The target was the PIH1D1/2/3 CS-like domain-containing protein from *Pythium insidiosum*.

Target sequence: MSSSNQTDSPPSKLKTPSFQVLPGRTATELVVLVHVPDVKSTHERIAVDIGAASKLTVLIPGKYFLQTTLPFQVDERAQVQAAWREPFLQLVCQRVL

Starting nanobody, with both chains numbered sequentially: QVQLVESGGGLVQAGGSLRLSCAVSGRTSDVPYVGWFRQAPGKEREFVAGIFWVSGSTYVADSAKGRFTISRDNAKNSVYLQMDSLKPEDTALYYCAAQEFTDNVNKVSASFYKYWGQGTQVTVSS

Here is the predicted structure of the unmutated complex.
């Protein structure tokens, strides 16, 4: 709220995409589908982080910002793999059982 | 291009503290994740701590948990590593490193970091 002094939030304000969480092919694999219909997959830059308390952050500069808590505890040391499945960004991560 | 310059290293007695700084310059909007690595003689580089620039979320390696804290100052485009309760085993060359935007992320693996500083030496005497 206080950051609303916000000439630094120009027309490039980021959309919040919807997402869904699906089981993967193993007991520990989770698949997150982030709905990003405005994105052409092969040249977009992505920043992804899964932090403490399973907080997922996704940034697609100029287009999308997602910050959410995943419903499962996720291993934050594990690699997060992303793939484009238009109109979705697919993230594959590993849960802790 | 992104440049990283470390400072704050030095010689300190066991139990002491140091604060390392990493000034990030150039196209800083291109590097969403900044981390510290260290390398002792004869050993591989190892991850120490990292911070996701966008959210401020941090991760600290098990060997440094409870002793080291990573933080940022967005106004100065700088990342800090506060190192407390230092041990001789912490003696190493400490590097600041940054990942570029990518569709494949591993926060603890040095091979995922594109930009590297030249390092600052930390020496902890007994």
């Amino acid at each position: 709220m206080s950051s609303s002094n916000q000439t630094d939030s120009p027309p490039s304000k980021l959309k919040t995409p919807s997402f869904q969480v699906l089981p993967g092919r193993t007991a520990t694999e989770l698949v997150v589908l982030v709905h990003v219909p405005d994105v052409k997959s092969t040249h977009e830059r992505i920043a992804v982080d899964i932090g403490a308390a399973s907080k997922l952050t996704v940034l697609i500069p100029g287009k999308y910002f997602l910050q959410t808590t995943l419903p499962f505890q996720v291993d934050e040391r594990a690699q997060v793999q992303a793939a484009w499945r238009e109109p979705f960004l697919q993230l594959v991560c590993q849960r802790v059982l | 291009q992104v440049q990283l310059v470390e400072s704050g290293g030095g010689l300190v007695q066991a139990g002491g503290s140091l604060r390392l700084s990493c000034a990030v310059s150039g196209r800083t909007s291109d590097v969403p994740y900044v981390g510290w690595f260290r390398q002792a003689p004869g050993k591989e580089r190892e991850f120490v701590a990292g911070i996701f620039w966008v959210s401020g979320s941090t991760y600290v390696a098990d060997s440094a948990k409870g002793r080291f804290t990573i933080s940022r100052d967005n106004a100065k485009n700088s990342v800090y590593l506060q190192m407390d309760s230092l041990k001789p085993e912490d003696t190493a060359l400490y590097y600041c490193a940054a990942q570029e935007f990518t569709d494949n992320v591993n926060k603890v693996s040095a091979s995922f970091y594109k930009y590297w500083g030249q390092g600052t030496q930390v020496t902890v005497s007994s």

No binding was measured: the structures were computed, and each outcome was a prediction judged from the modelled complex.

Following Phe101 to Tyr together with Asp103 to Glu, both in CDR3, the target was predicted to be bound about as well as by the best design so far, which at this point was the starting nanobody. Phe101 had packed against target residues Arg45, Ile46, Ala47, Leu59 and Pro61; Tyr101 kept all of these except Leu59. Residue 103 paired with target Ala82 through its backbone before and after. The near tie probably reflected how little changed, since Tyr is also a large aromatic and Glu keeps the negative charge of Asp. The pair was not carried forward.

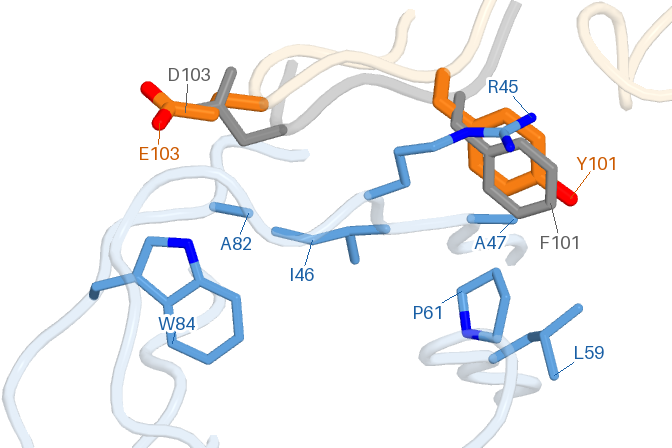
Phe101 to Tyr and Asp103 to Glu, with the old side chains in gray, the new ones in orange and target residues Arg45, Ile46, Ala47, Leu59, Pro61, Ala82 and Trp84 in blue. In every panel, a dashed line is a polar contact in that particular model; a bond that most other predictions lack is treated as absent in the text.

The model suggested that Tyr59 to His, in CDR2, left affinity for the target far lower than before. Tyr59 had lain against target residues Glu76 and Arg77. With His59 the predicted complex was too uncertain for any replacement contacts to be read. His is smaller and more polar than Tyr, so it may have covered these two residues less well. The substitution was dropped and Tyr59 stayed.

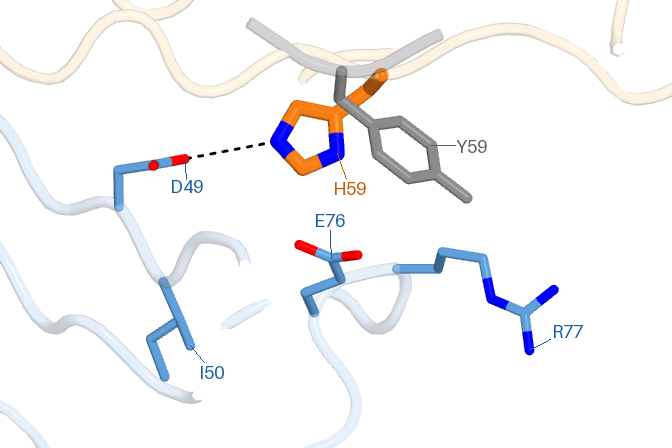
Tyr59 to His, shown with target residues Asp49, Ile50, Glu76 and Arg77.

As a variant of the best design so far, the Phe112 to Arg mutant was predicted to be a much weaker binder of the target. Phe112, late in CDR3, had made only marginal contact with target Gln79, and the placement of the Arg112 mutant could not be trusted. So slight a contact did not explain so large a loss. One possibility is that Phe112 mattered more to the shape of the nanobody's own loop, where a charged side chain would be a poor substitute for an aromatic one. Phe112 was retained.

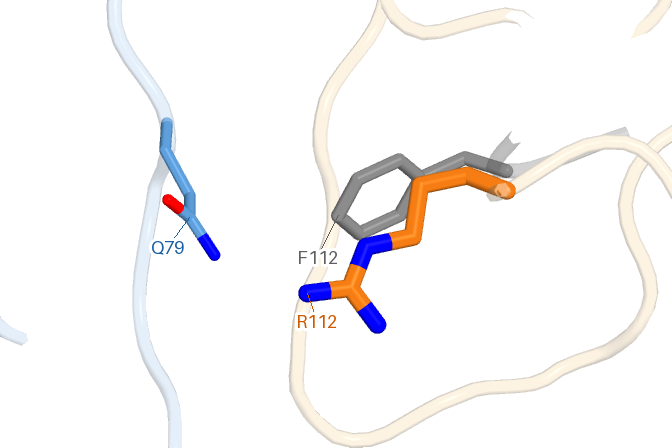
Phe112 to Arg, shown with target residue Gln79.

For Ser55 to Tyr, in CDR2, the predicted direction of binding to the target was steeply downward. Ser55 had sat at the edge of the interface, grazing target residues Thr57 and Gln67. The model gave no dependable position for the Tyr55 mutant, so its contacts were unknown. Tyr is far larger than Ser, and the likeliest reason is that there was too little room for it here. The best design so far kept Ser55.

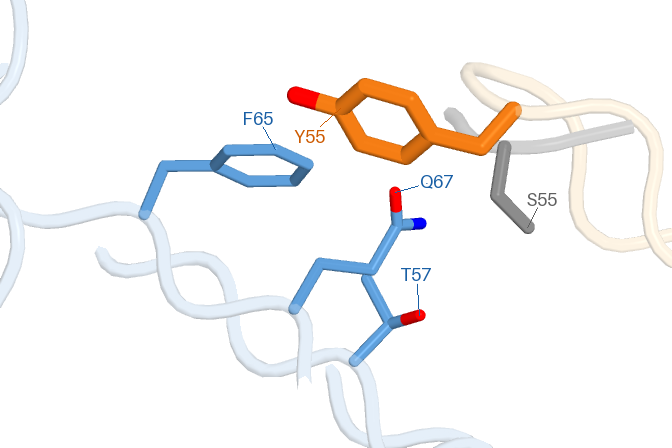
Ser55 to Tyr, with the mutant laid onto the earlier design's pose and target residues Thr57, Phe65 and Gln67 drawn.

Following Asn104 to Asp, in CDR3, the target was predicted to be bound about as well as by the best design so far. Asn104 had hydrogen-bonded to target Gln79 and packed against it. Asp104 kept that hydrogen bond, packed on Gln81 instead, and added a side-chain hydrogen bond to the backbone of Ala82. The neighbouring binder residue Val105 also gained packing on target Val48. One set of polar contacts had largely replaced another, which may be why the new bond brought no clear predicted gain. Asn104 remained in place.

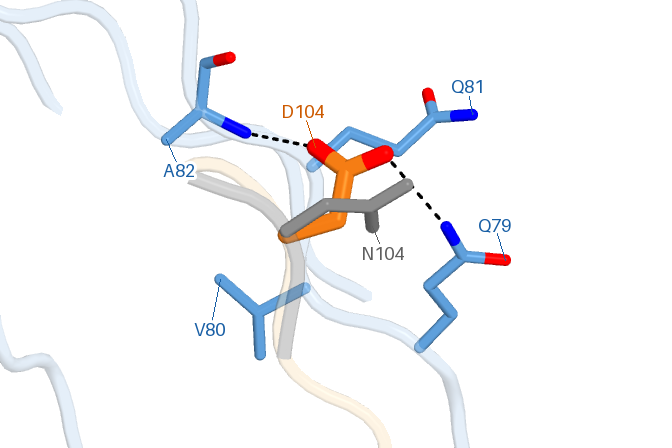
Asn104 to Asp, shown with target residues Gln79, Val80, Gln81 and Ala82.

The model suggested that Pro32 to Phe, in CDR1, left affinity for the target lower than before. Pro32 had packed against target Ala47, and so did Phe32, so the listed contacts did not account for the decline. The much larger aromatic side chain may simply have fitted less comfortably beside a small residue. Pro32 was kept.

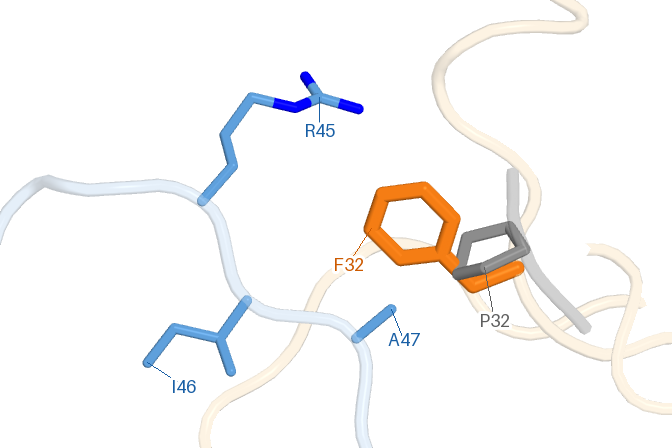
Pro32 to Phe, shown with target residues Arg45, Ile46 and Ala47.

As a variant of the best design so far, the Val54 to Met mutant was predicted to be a far weaker binder of the target. Val54, in CDR2, had packed on target residues Leu59 and Phe65, a nonpolar patch. Met is nonpolar too, so a loss of greasy character could not be the explanation. The modelled complex was too unsure to show where Met54 went, and the reason stayed open. Val54 was carried on.

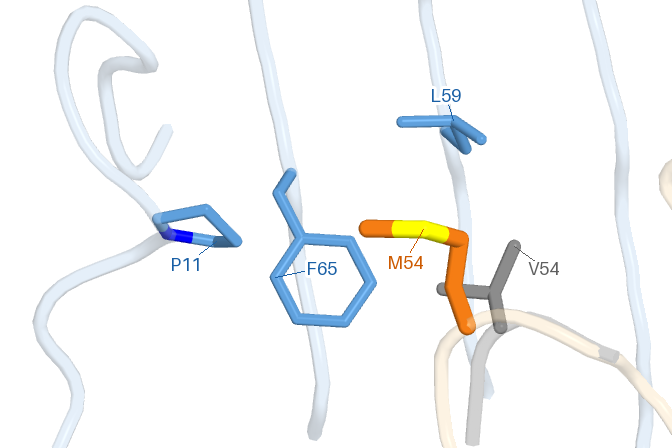
Val54 to Met, shown with target residues Pro11, Leu59 and Phe65.

For Tyr33 to Arg, in CDR1, the predicted direction of binding to the target was upward. Tyr33 had made only slight contact with target Asp49. Arg33 formed a salt bridge with Asp49, and its side chain also hydrogen-bonded to the backbone of target Val48. The likely benefit was charge: a positive side chain now faced a negative one that Tyr could not neutralize. This mutant became the best design so far, and Arg33 was carried forward.

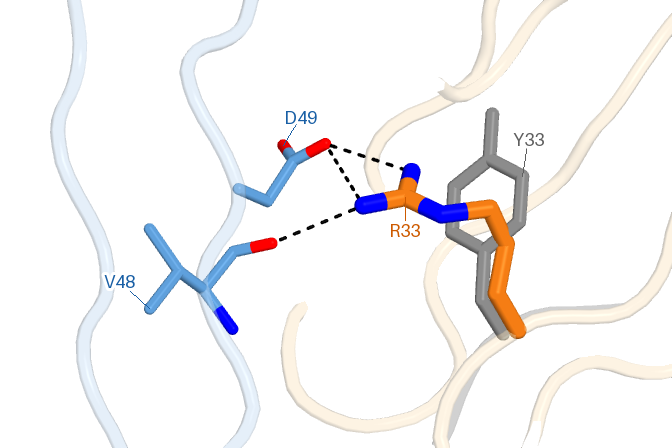
Tyr33 to Arg, shown with target residues Val48 and Asp49.

Following Arg33 to Met, at the same CDR1 position, the target was predicted to be bound far worse than by the best design so far. Arg33 had supplied the salt bridge to target Asp49 and the hydrogen bond to the backbone of Val48. Met carries no charge and could replace neither, which probably contributed to the drop. No reliable arrangement was predicted for the mutant, so its actual contacts could not be described. Arg33 was retained.

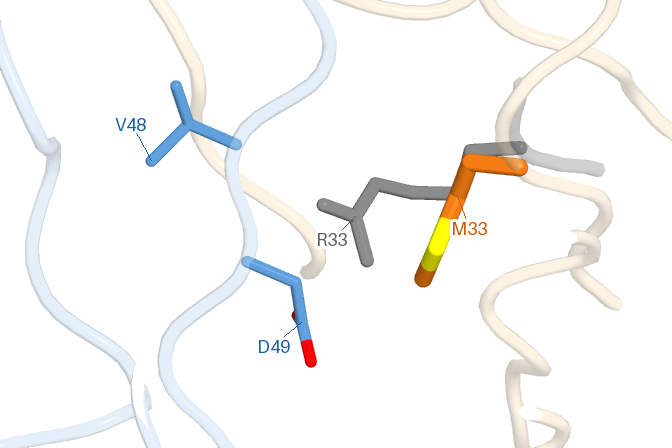
Arg33 to Met, shown with target residues Val48 and Asp49.

The model suggested that Val108 to Leu, in CDR3, left affinity for the target higher than before. Val108 had scarcely reached target Arg77, whereas Leu108 packed against it. Elsewhere, binder Ser57 gained a hydrogen bond to target Asp49, and the side chain of Lys107 gained one to the backbone of Glu76. Leu is slightly larger than Val, which plausibly let it cover more of Arg77. Leu108 joined Arg33 in the best design so far.

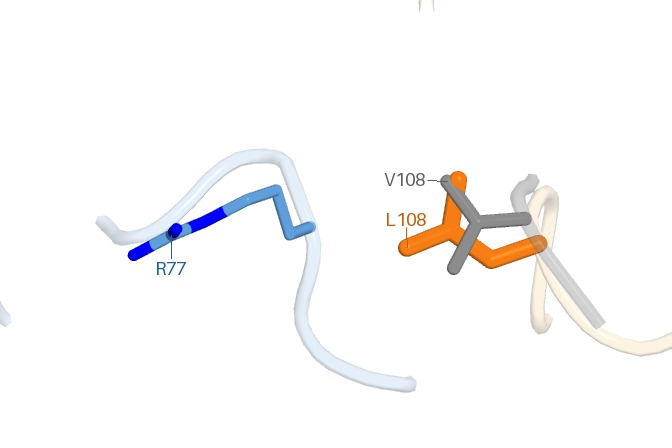
Val108 to Leu, shown with target residue Arg77.

As a variant of the best design so far, the Phe52 to Arg mutant was predicted to be a much weaker binder of the target. Phe52, in CDR2, had packed against target residues Ala47, Val48, Asp49 and Thr57. Arg52 held no steady contact with the target, and the whole nanobody was predicted in a different pose. A charged side chain was probably a poor replacement for an aromatic one on this largely uncharged patch, even with Asp49 at its edge. Phe52 stayed.

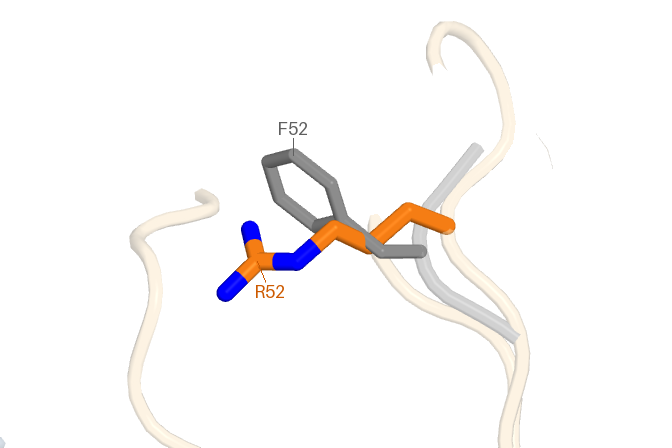
Phe52 to Arg, with the old binder laid onto the new pose and no target residue close enough to be drawn.

For Val54 to Phe, in CDR2, the predicted direction of binding to the target was upward. Val54 had packed on target residues Leu59 and Phe65; Phe54 kept Leu59 and exchanged Phe65 for Ala47. Binder Ser55 now packed on target Thr57, while the hydrogen bond from Ser57 to Asp49 was lost. The broad aromatic side chain may have suited this nonpolar surface, although the earlier failure of Met54, in a different background, showed that extra nonpolar bulk was not enough in itself. Phe54 was carried forward with Arg33 and Leu108.

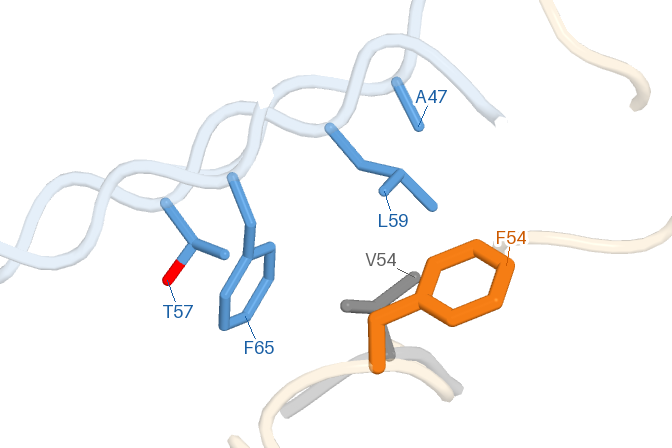
Val54 to Phe, shown with target residues Ala47, Thr57, Leu59 and Phe65.

Following Tyr59 to Asn, in CDR2, the target was predicted to be bound worse than by the best design so far. Tyr59 had packed against target residues Glu76 and Arg77, and Asn59 only brushed them. Asn is smaller and more polar, so it probably offered too little nonpolar surface to cover the pair. Tyr59 remained.

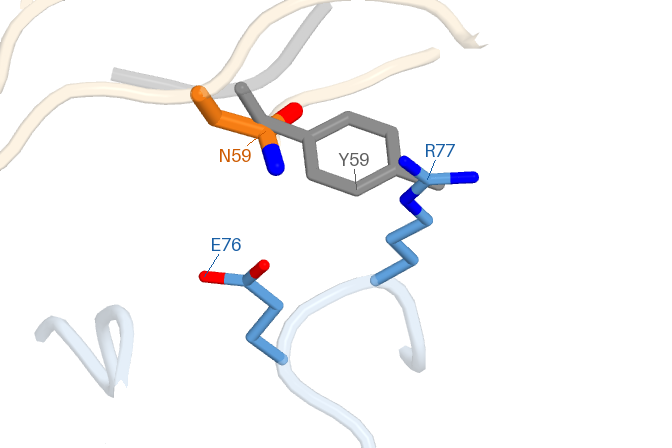
Tyr59 to Asn, shown with target residues Glu76 and Arg77.

The model suggested that Ser57 to Ile in CDR2, combined with Phe101 to Thr in CDR3, left affinity for the target far lower than before. Ser57 had made a marginal contact with target Asp49, while Phe101 had packed across Arg45, Ile46, Ala47, Leu59 and Pro61. Neither new side chain could be placed with confidence. Thr is much smaller than Phe and could hardly have covered the same area, but the two substitutions were made together, so the loss could not be assigned to either. Both were dropped.

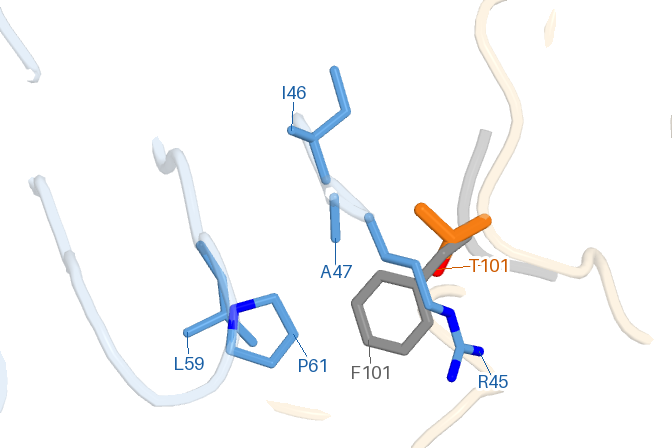
Phe101 to Thr, from the mutant that also carried Ser57 to Ile, laid onto the earlier design's pose with target residues Arg45, Ile46, Ala47, Leu59 and Pro61 drawn.

As a variant of the best design so far, the Tyr59 to Ile mutant was predicted to be a stronger binder of the target. Ile59, in CDR2, packed on target residues Glu76 and Arg77, just as Tyr59 had. Around it, Ser57 regained its hydrogen bond to Asp49, and the backbone of Val60 bonded to Arg77. Against that, Thr102 lost its backbone pairing with target Ile46, and binder Lys65 came close to the like-charged Arg77. Ile is nonpolar and bulky, which may be what this spot needed, given that the polar His and Asn had both fared worse than Tyr. Ile59 was added to the best design so far.

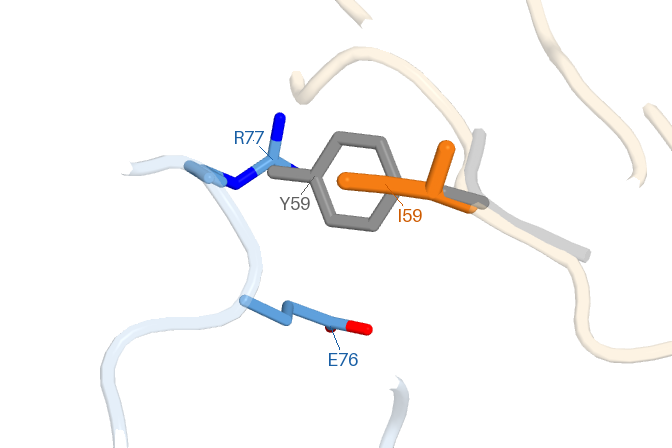
Tyr59 to Ile, shown with target residues Glu76 and Arg77.

For Asp103 to Leu together with Asn104 to Thr, both in CDR3, the predicted direction of binding to the target was upward. Residue 103 kept its backbone pairing with target Ala82, and Leu103 also packed on Ile46 and Ala82, where Asp103 had not. Asn104 had bonded to and packed on Gln79; Thr104 packed on Gln79 and Gln81 and hydrogen-bonded to Gln81. A nonpolar side chain beside Ile46 and Ala82 was a plausible source of the gain, but the shares of the two substitutions could not be separated. Both were carried forward.

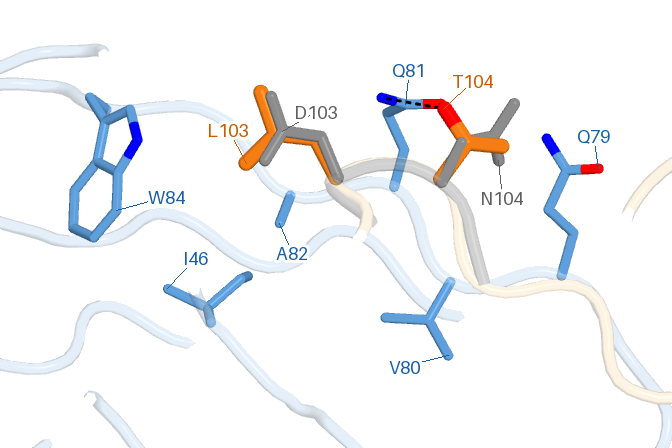
Asp103 to Leu and Asn104 to Thr, shown with target residues Ile46, Gln79, Val80, Gln81, Ala82 and Trp84.

This last mutant was the best design overall, and it was predicted to bind far better than the starting nanobody. It combined Tyr33 to Arg, Val54 to Phe, Tyr59 to Ile, Asp103 to Leu, Asn104 to Thr and Val108 to Leu.

Final sequence: QVQLVESGGGLVQAGGSLRLSCAVSGRTSDVPRVGWFRQAPGKEREFVAGIFWFSGSTIVADSAKGRFTISRDNAKNSVYLQMDSLKPEDTALYYCAAQEFTLTVNKLSASFYKYWGQGTQVTVSS

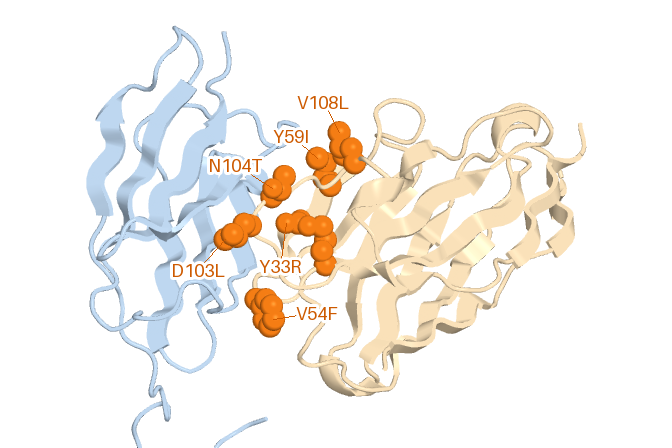
The whole final complex, with the target in pale blue, the binder in pale orange and the side chains that differ from the start as orange spheres.

Taken together, the predictions favored a binder that covers the target's nonpolar surface and answers its charges. In CDR2, they favored Phe at positions 52 and 54, against the surface around Ala47, Thr57 and Leu59; Arg52 and Met54 were both predicted to be far worse. Position 59 favored a bulky nonpolar side chain over Glu76 and Arg77, with Ile ahead of Tyr, and His and Asn behind. In CDR3, a large aromatic at position 101 appeared to suit Arg45, Ile46, Ala47 and Pro61, though both tests there included a second substitution. Leu108 was favored against Arg77.

Charge mattered most clearly at position 33, where Arg, facing Asp49, was preferred to both Tyr and Met. The final model also paired binder Asp30 with target Arg45, Lys107 with Asp49, and Asp62 with Arg77. These residues were never varied, so keeping them is a reasonable precaution, not a tested rule. Along the target strand from Gln79 to Ala82, the backbone pairings of residues 103 and 105 persisted, and Leu103 with Thr104 was favored as a pair.

The predictions advised against a large side chain at position 55, Phe at position 32 and Arg at position 112, though the contacts explained the last two poorly. Changing Ser57 to Ile also carried a warning, clouded by the simultaneous loss of Phe101.